Researcher: The binder covers a mostly helical, largely hydrophobic surface with an acidic edge on an AAA family ATPase from Bradyrhizobium.

The target sequence is: MNASKNGHDEEYMPVVAALAPVLYNLPPKIIAIDGRPGSGKTTLGRFLAWWFNVSLVETDHFLFEGEGLYRYRTGEIQRIIQIRLDRNLPVIVEGVTVLRQLATMNLAADFMIYVDNAAAPTFRREYEAQLAKYEAEFEPRQRADFTLALDH

The starting minibinder, 71 residues long, is: NIFKDKKRLFIKHLRKEVIKAGGNKKALALLKQAQKEVDEEEDSDDDEKEMANLYEFTAPLFISVQRLLAQ

In silico complex, binder last:
Amino acid sequence: MNASKNGHDEEYMPVVAALAPVLYNLPPKIIAIDGRPGSGKTTLGRFLAWWFNVSLVETDHFLFEGEGLYRYRTGEIQRIIQIRLDRNLPVIVEGVTVLRQLATMNLAADFMIYVDNAAAPTFRREYEAQLAKYEAEFEPRQRADFTLALDH
Amino acid sequence: NIFKDKKRLFIKHLRKEVIKAGGNKKALALLKQAQKEVDEEEDSDDDEKEMANLYEFTAPLFISVQRLLAQ
Repeated sequence: MNASKNGHDEEYMPVVAALAPVLYNLPPKIIAIDGRPGSGKTTLGRFLAWWFNVSLVETDHFLFEGEGLYRYRTGEIQRIIQIRLDRNLPVIVEGVTVLRQLATMNLAADFMIYVDNAAAPTFRREYEAQLAKYEAEFEPRQRADFTLALDH
Repeated sequence: NIFKDKKRLFIKHLRKEVIKAGGNKKALALLKQAQKEVDEEEDSDDDEKEMANLYEFTAPLFISVQRLLAQ
């Protein structure tokens, strides 16, 4: 798959520039990508993994299917993250509510990116309440080391 | 060459930022020199060496530009 031809490479370059000194010498750091559903987090995550040749964990792959809850197989996510850190390598972790997930795993992001997309879709009321509670508790936009603004 | 393409895209981004910040002449000259060096690089099929070179290119160039813009 050729992520470099998605048509938005220039939009991601501010993140590449900010992240370049963080990933210098491939340190065992956690790079978190947070944002609302449909914001473009996954596309950014895949682009950065390609650019820097580092591992990406898409937490949506570990979501318990069903009743409209953001509940994840955090034990499996934690194991993958820890393997990379134990090898002294960085890992990018992308997800909705990712800061809560990391906290549950007794981990913290070393660098946090928030994707703020004005065109992101509206979701069902149950998901919005969960997101509002997460945002009030974890303040991902305010705590971000870098905010990428998108509008597509 | 994918590594040269990444370097060129990165330089293009930094140039845009320098222009937006007022066109610092030293930063623009640094980026012009960096572009020349990338264009003159010989191609290599050692991907591990090229990836290491990309890291050694990207972070110091960004830091140097940021330092110049902060003056």

How do they meet?

Modeller: The structures and binding effects here are all computed predictions, not experimental measurements. Binder helix 1 lies across target D9, E10, M13, P14, V16 and A17 and reaches W50 and W51. Helix 3 covers target A17, A20, P21, L23, Y24 and F52, plus loop residues L26 and N53. Each mutant is made from, and compared with, the best design so far, called the reference.

Researcher: Is I2L/E56Y a gain or a loss for binding?

Modeller: A predicted loss. Binder L2 sits closer against target W50, while Y56 trades the glutamate's hydrogen bond to target Y24 for one to N25. Binder K6 and Y55 lose their bonds to the target backbone at W51 and F52, respectively, which Y55's new bonds at L23 and Y24 may not offset.

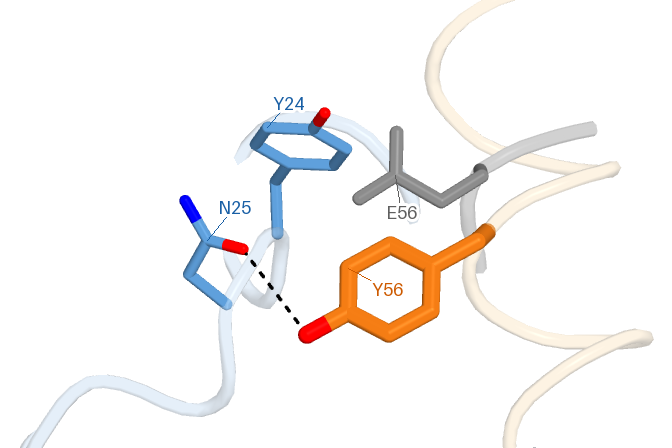
E56Y beside target Y24 and N25, with the old side chain gray, the new one orange and target residues blue. Each close-up shows one of several predicted models, with close polar atoms joined by dashes; a bond that most other predictions lack is treated as absent in the text.

Researcher: Where does A59W/F62I stand against the reference?

Modeller: Far behind in predicted binding, with no reliable placement. In the reference, binder A59 nestles against target A20 and Y24, and F62 covers A17 and P21. Tryptophan may be too bulky, or isoleucine a poor substitute for the ring.

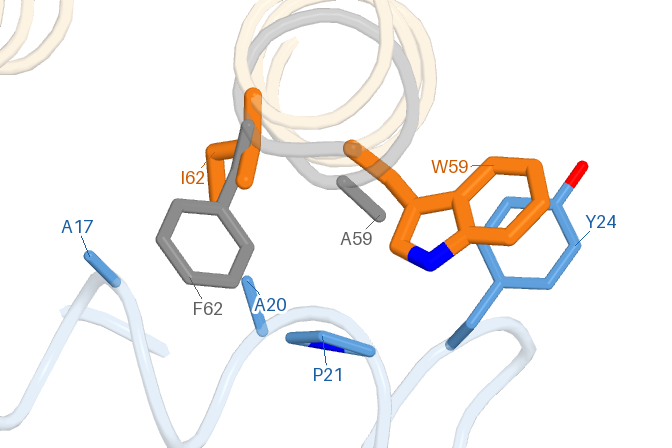
A59W/F62I with target A17, A20, P21 and Y24.

Researcher: What does K12R/A59M do to binding strength?

Modeller: Predicted strength falls sharply, and the bound arrangement is uncertain. Arginine keeps the charge behind binder K12's salt bridge to target E10, so I suspect crowding by methionine in the alanine's place, though the mutations are not separated.

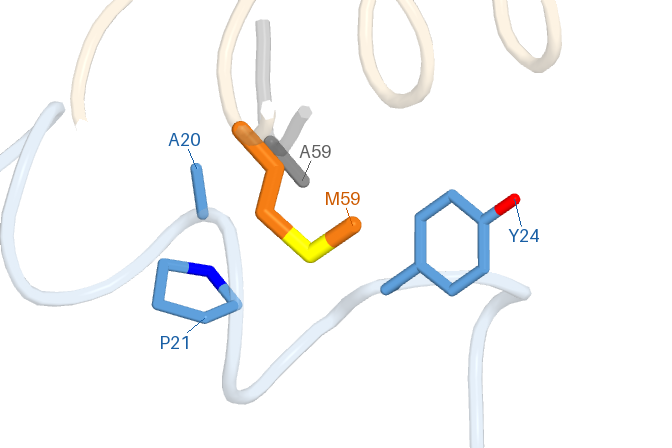
A59M with target A20, P21 and Y24.

Researcher: Does H13Q/K16I/A59S help or hurt?

Modeller: It is predicted to hurt badly, and no dependable structure shows why. It removes the binder histidine lying against target M13 and P14 and a lysine paired with target E10, and puts a hydroxyl into a hydrophobic contact. Any of these could contribute.

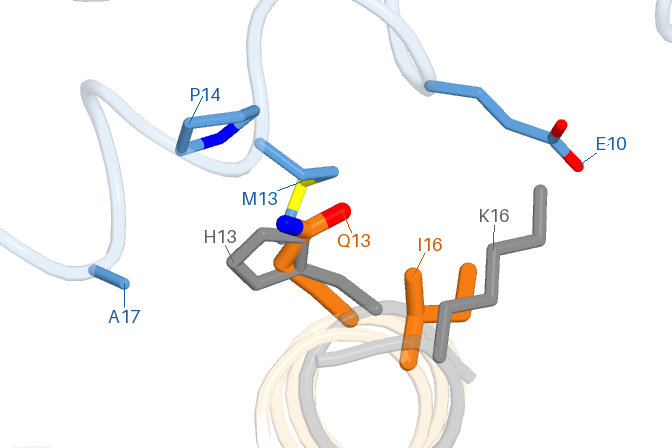
H13Q/K16I with target E10, M13, P14 and A17.

Researcher: How does Y55R/F62Y compare with the reference?

Modeller: It is modelled ahead and replaces the starting design as the reference. Binder Y55 touches target L23, L26 and F52 and bonds to the F52 backbone; R55 keeps L26 and bonds to the Y24 backbone instead. Arginine's long, flexible hydrogen-bond donor may suit this spot. Binder Y62 covers target A17 and P21 as phenylalanine does, and either mutation could supply the benefit.

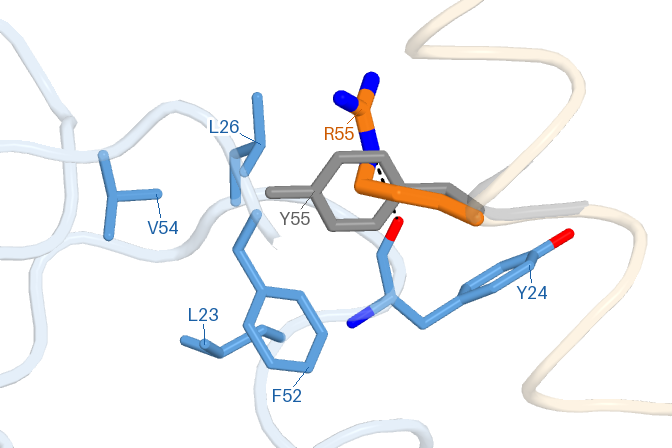
Y55R with target L23, Y24, L26, F52 and V54.

Researcher: What is the impact of K6A/L9Q/F10L?

Modeller: Expected binding strength drops steeply. Binder A6 still touches target W50 and W51 but lacks lysine's amine for bonding to their backbone. Binder Q9 loses target D9, and L10 keeps only W51, giving up M13, V16 and A17. Helix 1 probably loses both polar anchoring and hydrophobic coverage.

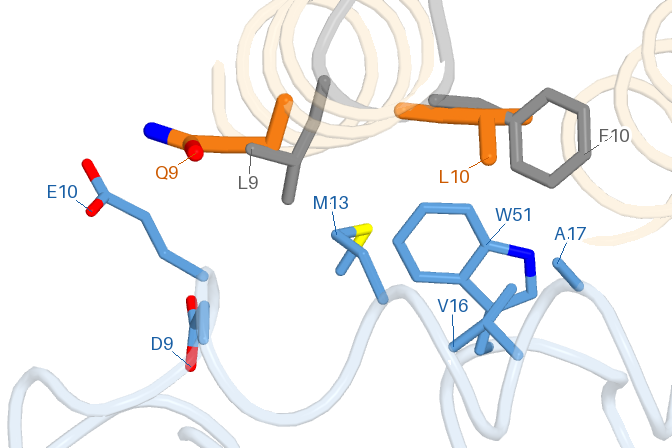
L9Q/F10L with target D9, E10, M13, V16, A17 and W51.

Researcher: Would you call M51Q a gain or a loss?

Modeller: A predicted gain, so it is carried forward. The binder's methionine rests against target F52 and N53. Glutamine keeps the N53 contact and hydrogen-bonds to the backbone of target W51 and F52. An amide of similar reach plausibly satisfies backbone groups that methionine cannot, outweighing binder K6's lost bond to W51.

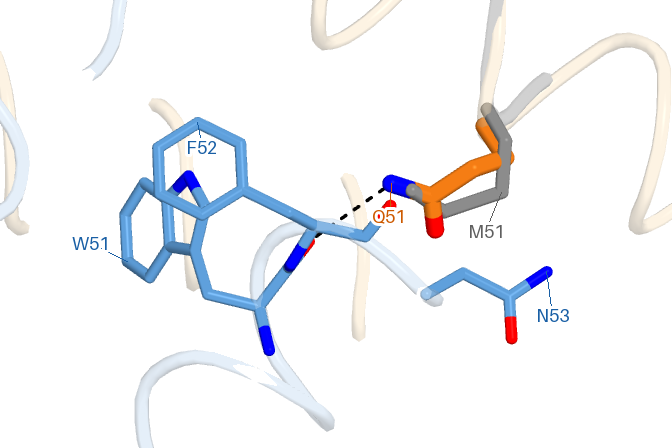
M51Q with target W51, F52 and N53.

Researcher: Where does L54P/Y62W fall?

Modeller: Behind the reference, as computed. Binder P54 adds target W50 to its W51 contact, and W62 adds A20, but binder K6 and Q51 lose their hydrogen bonds to the target backbone. Proline may distort helix 3, although the tryptophan could also be responsible.

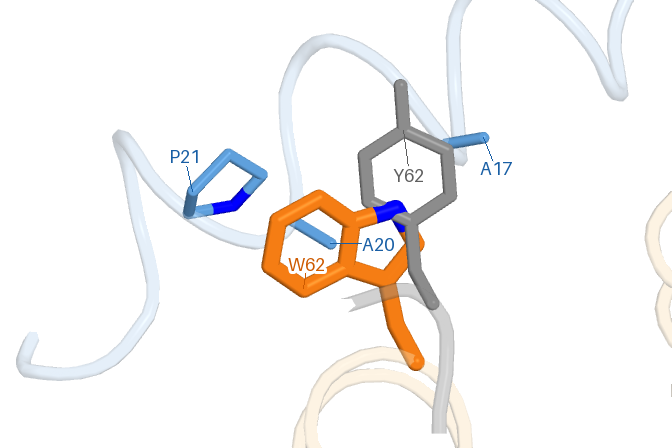
Y62W with target A17, A20 and P21.

Researcher: How does L9F alone affect binding strength?

Modeller: It is predicted to decrease. Phenylalanine touches target D9, E10 and M13 just as leucine does, but binder K12 loses its salt bridge to target E10. The larger ring may disturb that neighbouring charge pair.

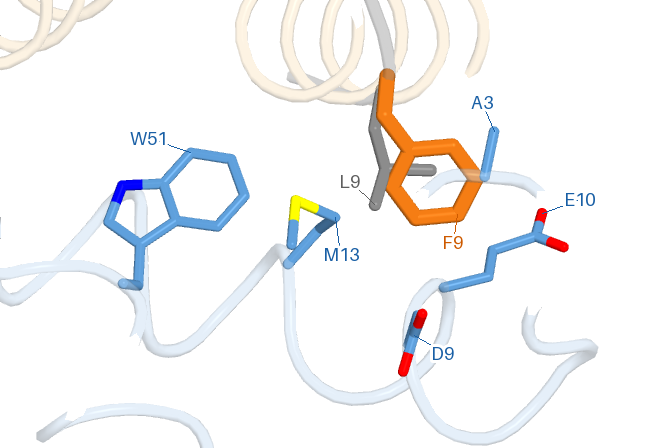
L9F with target A3, D9, E10, M13 and W51.

Researcher: Is L9F/Q51M/T58P a gain or a loss?

Modeller: A large predicted loss. Binder F9 lets go of target D9, M51 touches target W50 without glutamine's backbone bonds, and P58 moves from target A20 to V16 and W51. The first two mutations each run against an earlier single-mutant result, and a proline within the helix may add strain.

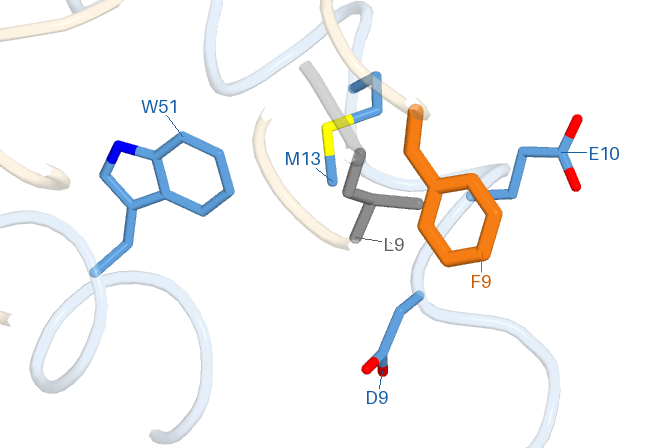
L9F with target D9, E10, M13 and W51.

Researcher: Where does R55F/E56L stand?

Modeller: Far behind the reference in modelled binding. Binder F55 spreads over target L23, Y24, L26 and F52, and L56 meets Y24, which the glutamate only grazes. However, arginine's backbone bond disappears, as does binder Q51's bond to target W51. Extra hydrophobic contact apparently does not compensate for the polar groups removed.

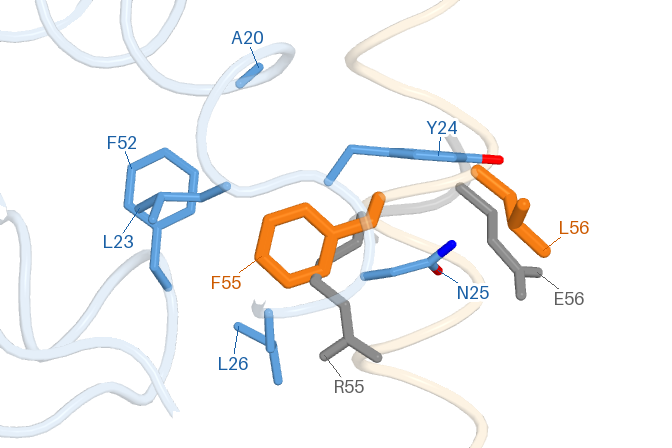
R55F/E56L with target A20, L23, Y24, N25, L26 and F52.

Researcher: What effect does T58L have?

Modeller: Predicted binding strength is about unchanged, so the reference stays. The binder's threonine rests on target A20, whereas leucine only brushes A20, W51 and F52. Helix 1 gains some contacts and loses others, which may cancel out.

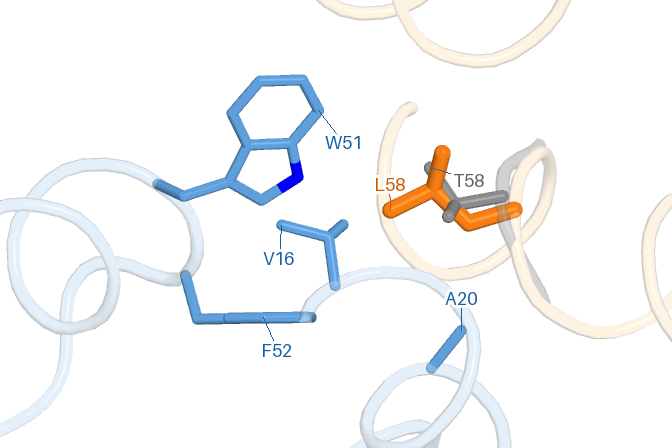
T58L with target V16, A20, W51 and F52.

Researcher: Does H13Y/T58L/P60F amount to a gain or a loss?

Modeller: A computed gain, and this mutant becomes the reference. Binder Y13 keeps histidine's contacts with target M13 and P14, L58 settles against W51 and F52 in place of A20, and binder R55 now bonds to the F52 backbone. Binder F60 gives up proline's contact with target Y24 and finds no stable partner. Since T58L alone is neutral, the benefit presumably needs at least one of the others. Removing proline might let helix 3 seat better.

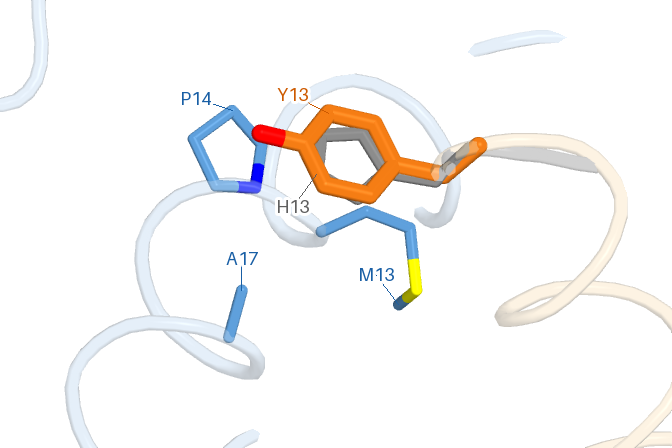
H13Y with target M13, P14 and A17.

Researcher: How does L9I/K16L/L54N compare?

Modeller: It is predicted to trail the reference. Binder I9 keeps target M13 and W51 but loses D9, L16 cannot form the salt bridge to E10, and N54 loses a faint contact with W51. Binder Q51 also loses its backbone bonds, so weaker polar anchoring is a plausible cause.

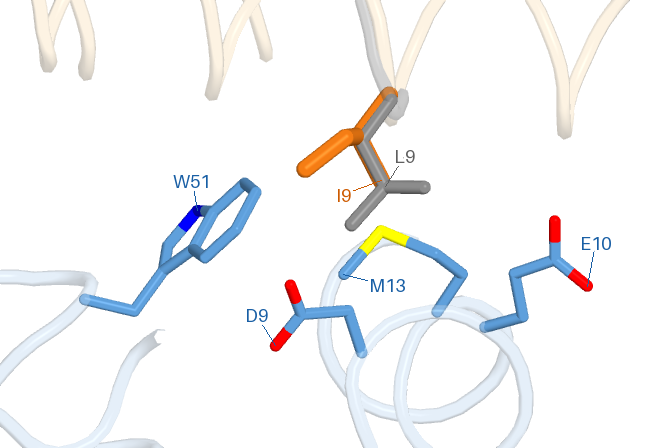
L9I with target D9, E10, M13 and W51.

Researcher: What happens to binding strength with K12V/Y13F/R55H?

Modeller: It is expected to fall greatly. Binder F13 keeps target M13 and P14 and adds A17, while H55 retains arginine's partners and backbone bond. The clearest loss is binder K12's salt bridge to target E10, along with L58's contact with F52. Replacing lysine and arginine also removes positive charge, but no mutation can be singled out.

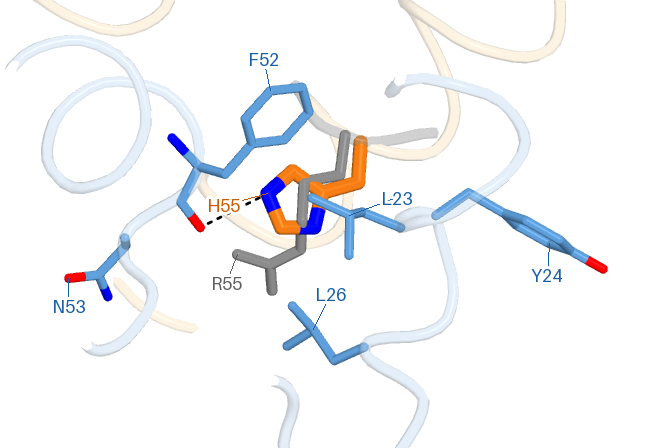
R55H with target L23, Y24, L26, F52 and N53.

Researcher: Is K6F/L9Y/F10Y a gain or a loss, in your view?

Modeller: A heavy predicted loss, with no trustworthy bound structure. Phenylalanine cannot make binder K6's bond to the target W50 backbone. The tyrosines may crowd the patch where binder L9 meets target D9, M13 and W51, and F10 meets V16 and A17.

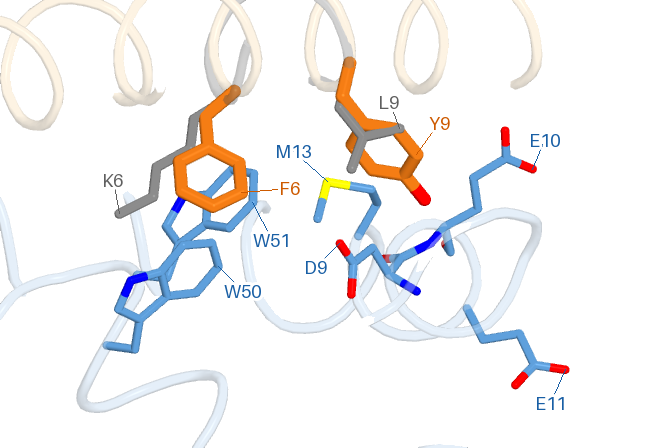
K6F/L9Y laid onto the reference's pose, with target D9, E10, E11, M13, W50 and W51.

Researcher: Which design is best overall?

Modeller: The one carrying H13Y/M51Q/Y55R/T58L/P60F/F62Y. Its predicted binding is far better than the starting design's, and its interface is modelled with confidence.

Its sequence is: NIFKDKKRLFIKYLRKEVIKAGGNKKALALLKQAQKEVDEEEDSDDDEKEQANLREFLAFLYISVQRLLAQ

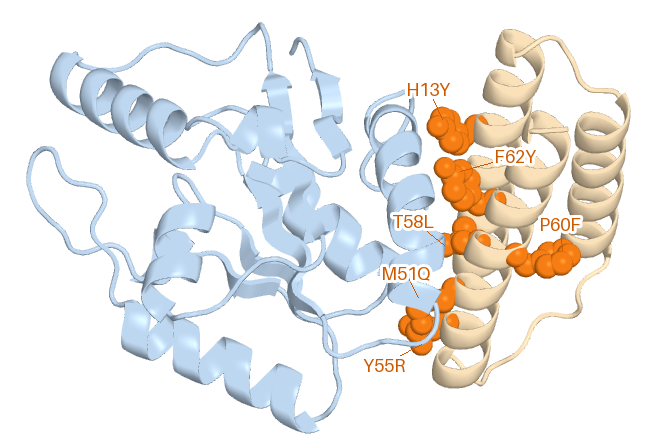
The whole final complex, with the target pale blue, the binder pale orange and side chains that differ from the start as orange spheres.

Researcher: What does this target want from a binder?

Modeller: The predictions favor a fitted hydrophobic centre with polar anchors around it. On binder helix 1, that means K6 bonding to the target W50 backbone, and positive side chains at 12 and 16 facing target E10. Leucine is preferred to phenylalanine at binder position 9, while rings at 10 and 13 cover target M13, P14, V16 and A17.

On helix 3, the cleanest evidence supports glutamine at 51, bonding to the backbone of target W51 and F52. Binder R55 and L58 against target F52, and Y62 over target A17 and P21, are favored as parts of combinations. Alanine seems worth keeping at binder position 59, beside target Y24: every mutant replacing it fares much worse, although each carries other mutations too.

The predictions argue against adding prolines to helix 3, giving up the salt bridges to target E10, or trading bonds to the target backbone for more hydrophobic bulk.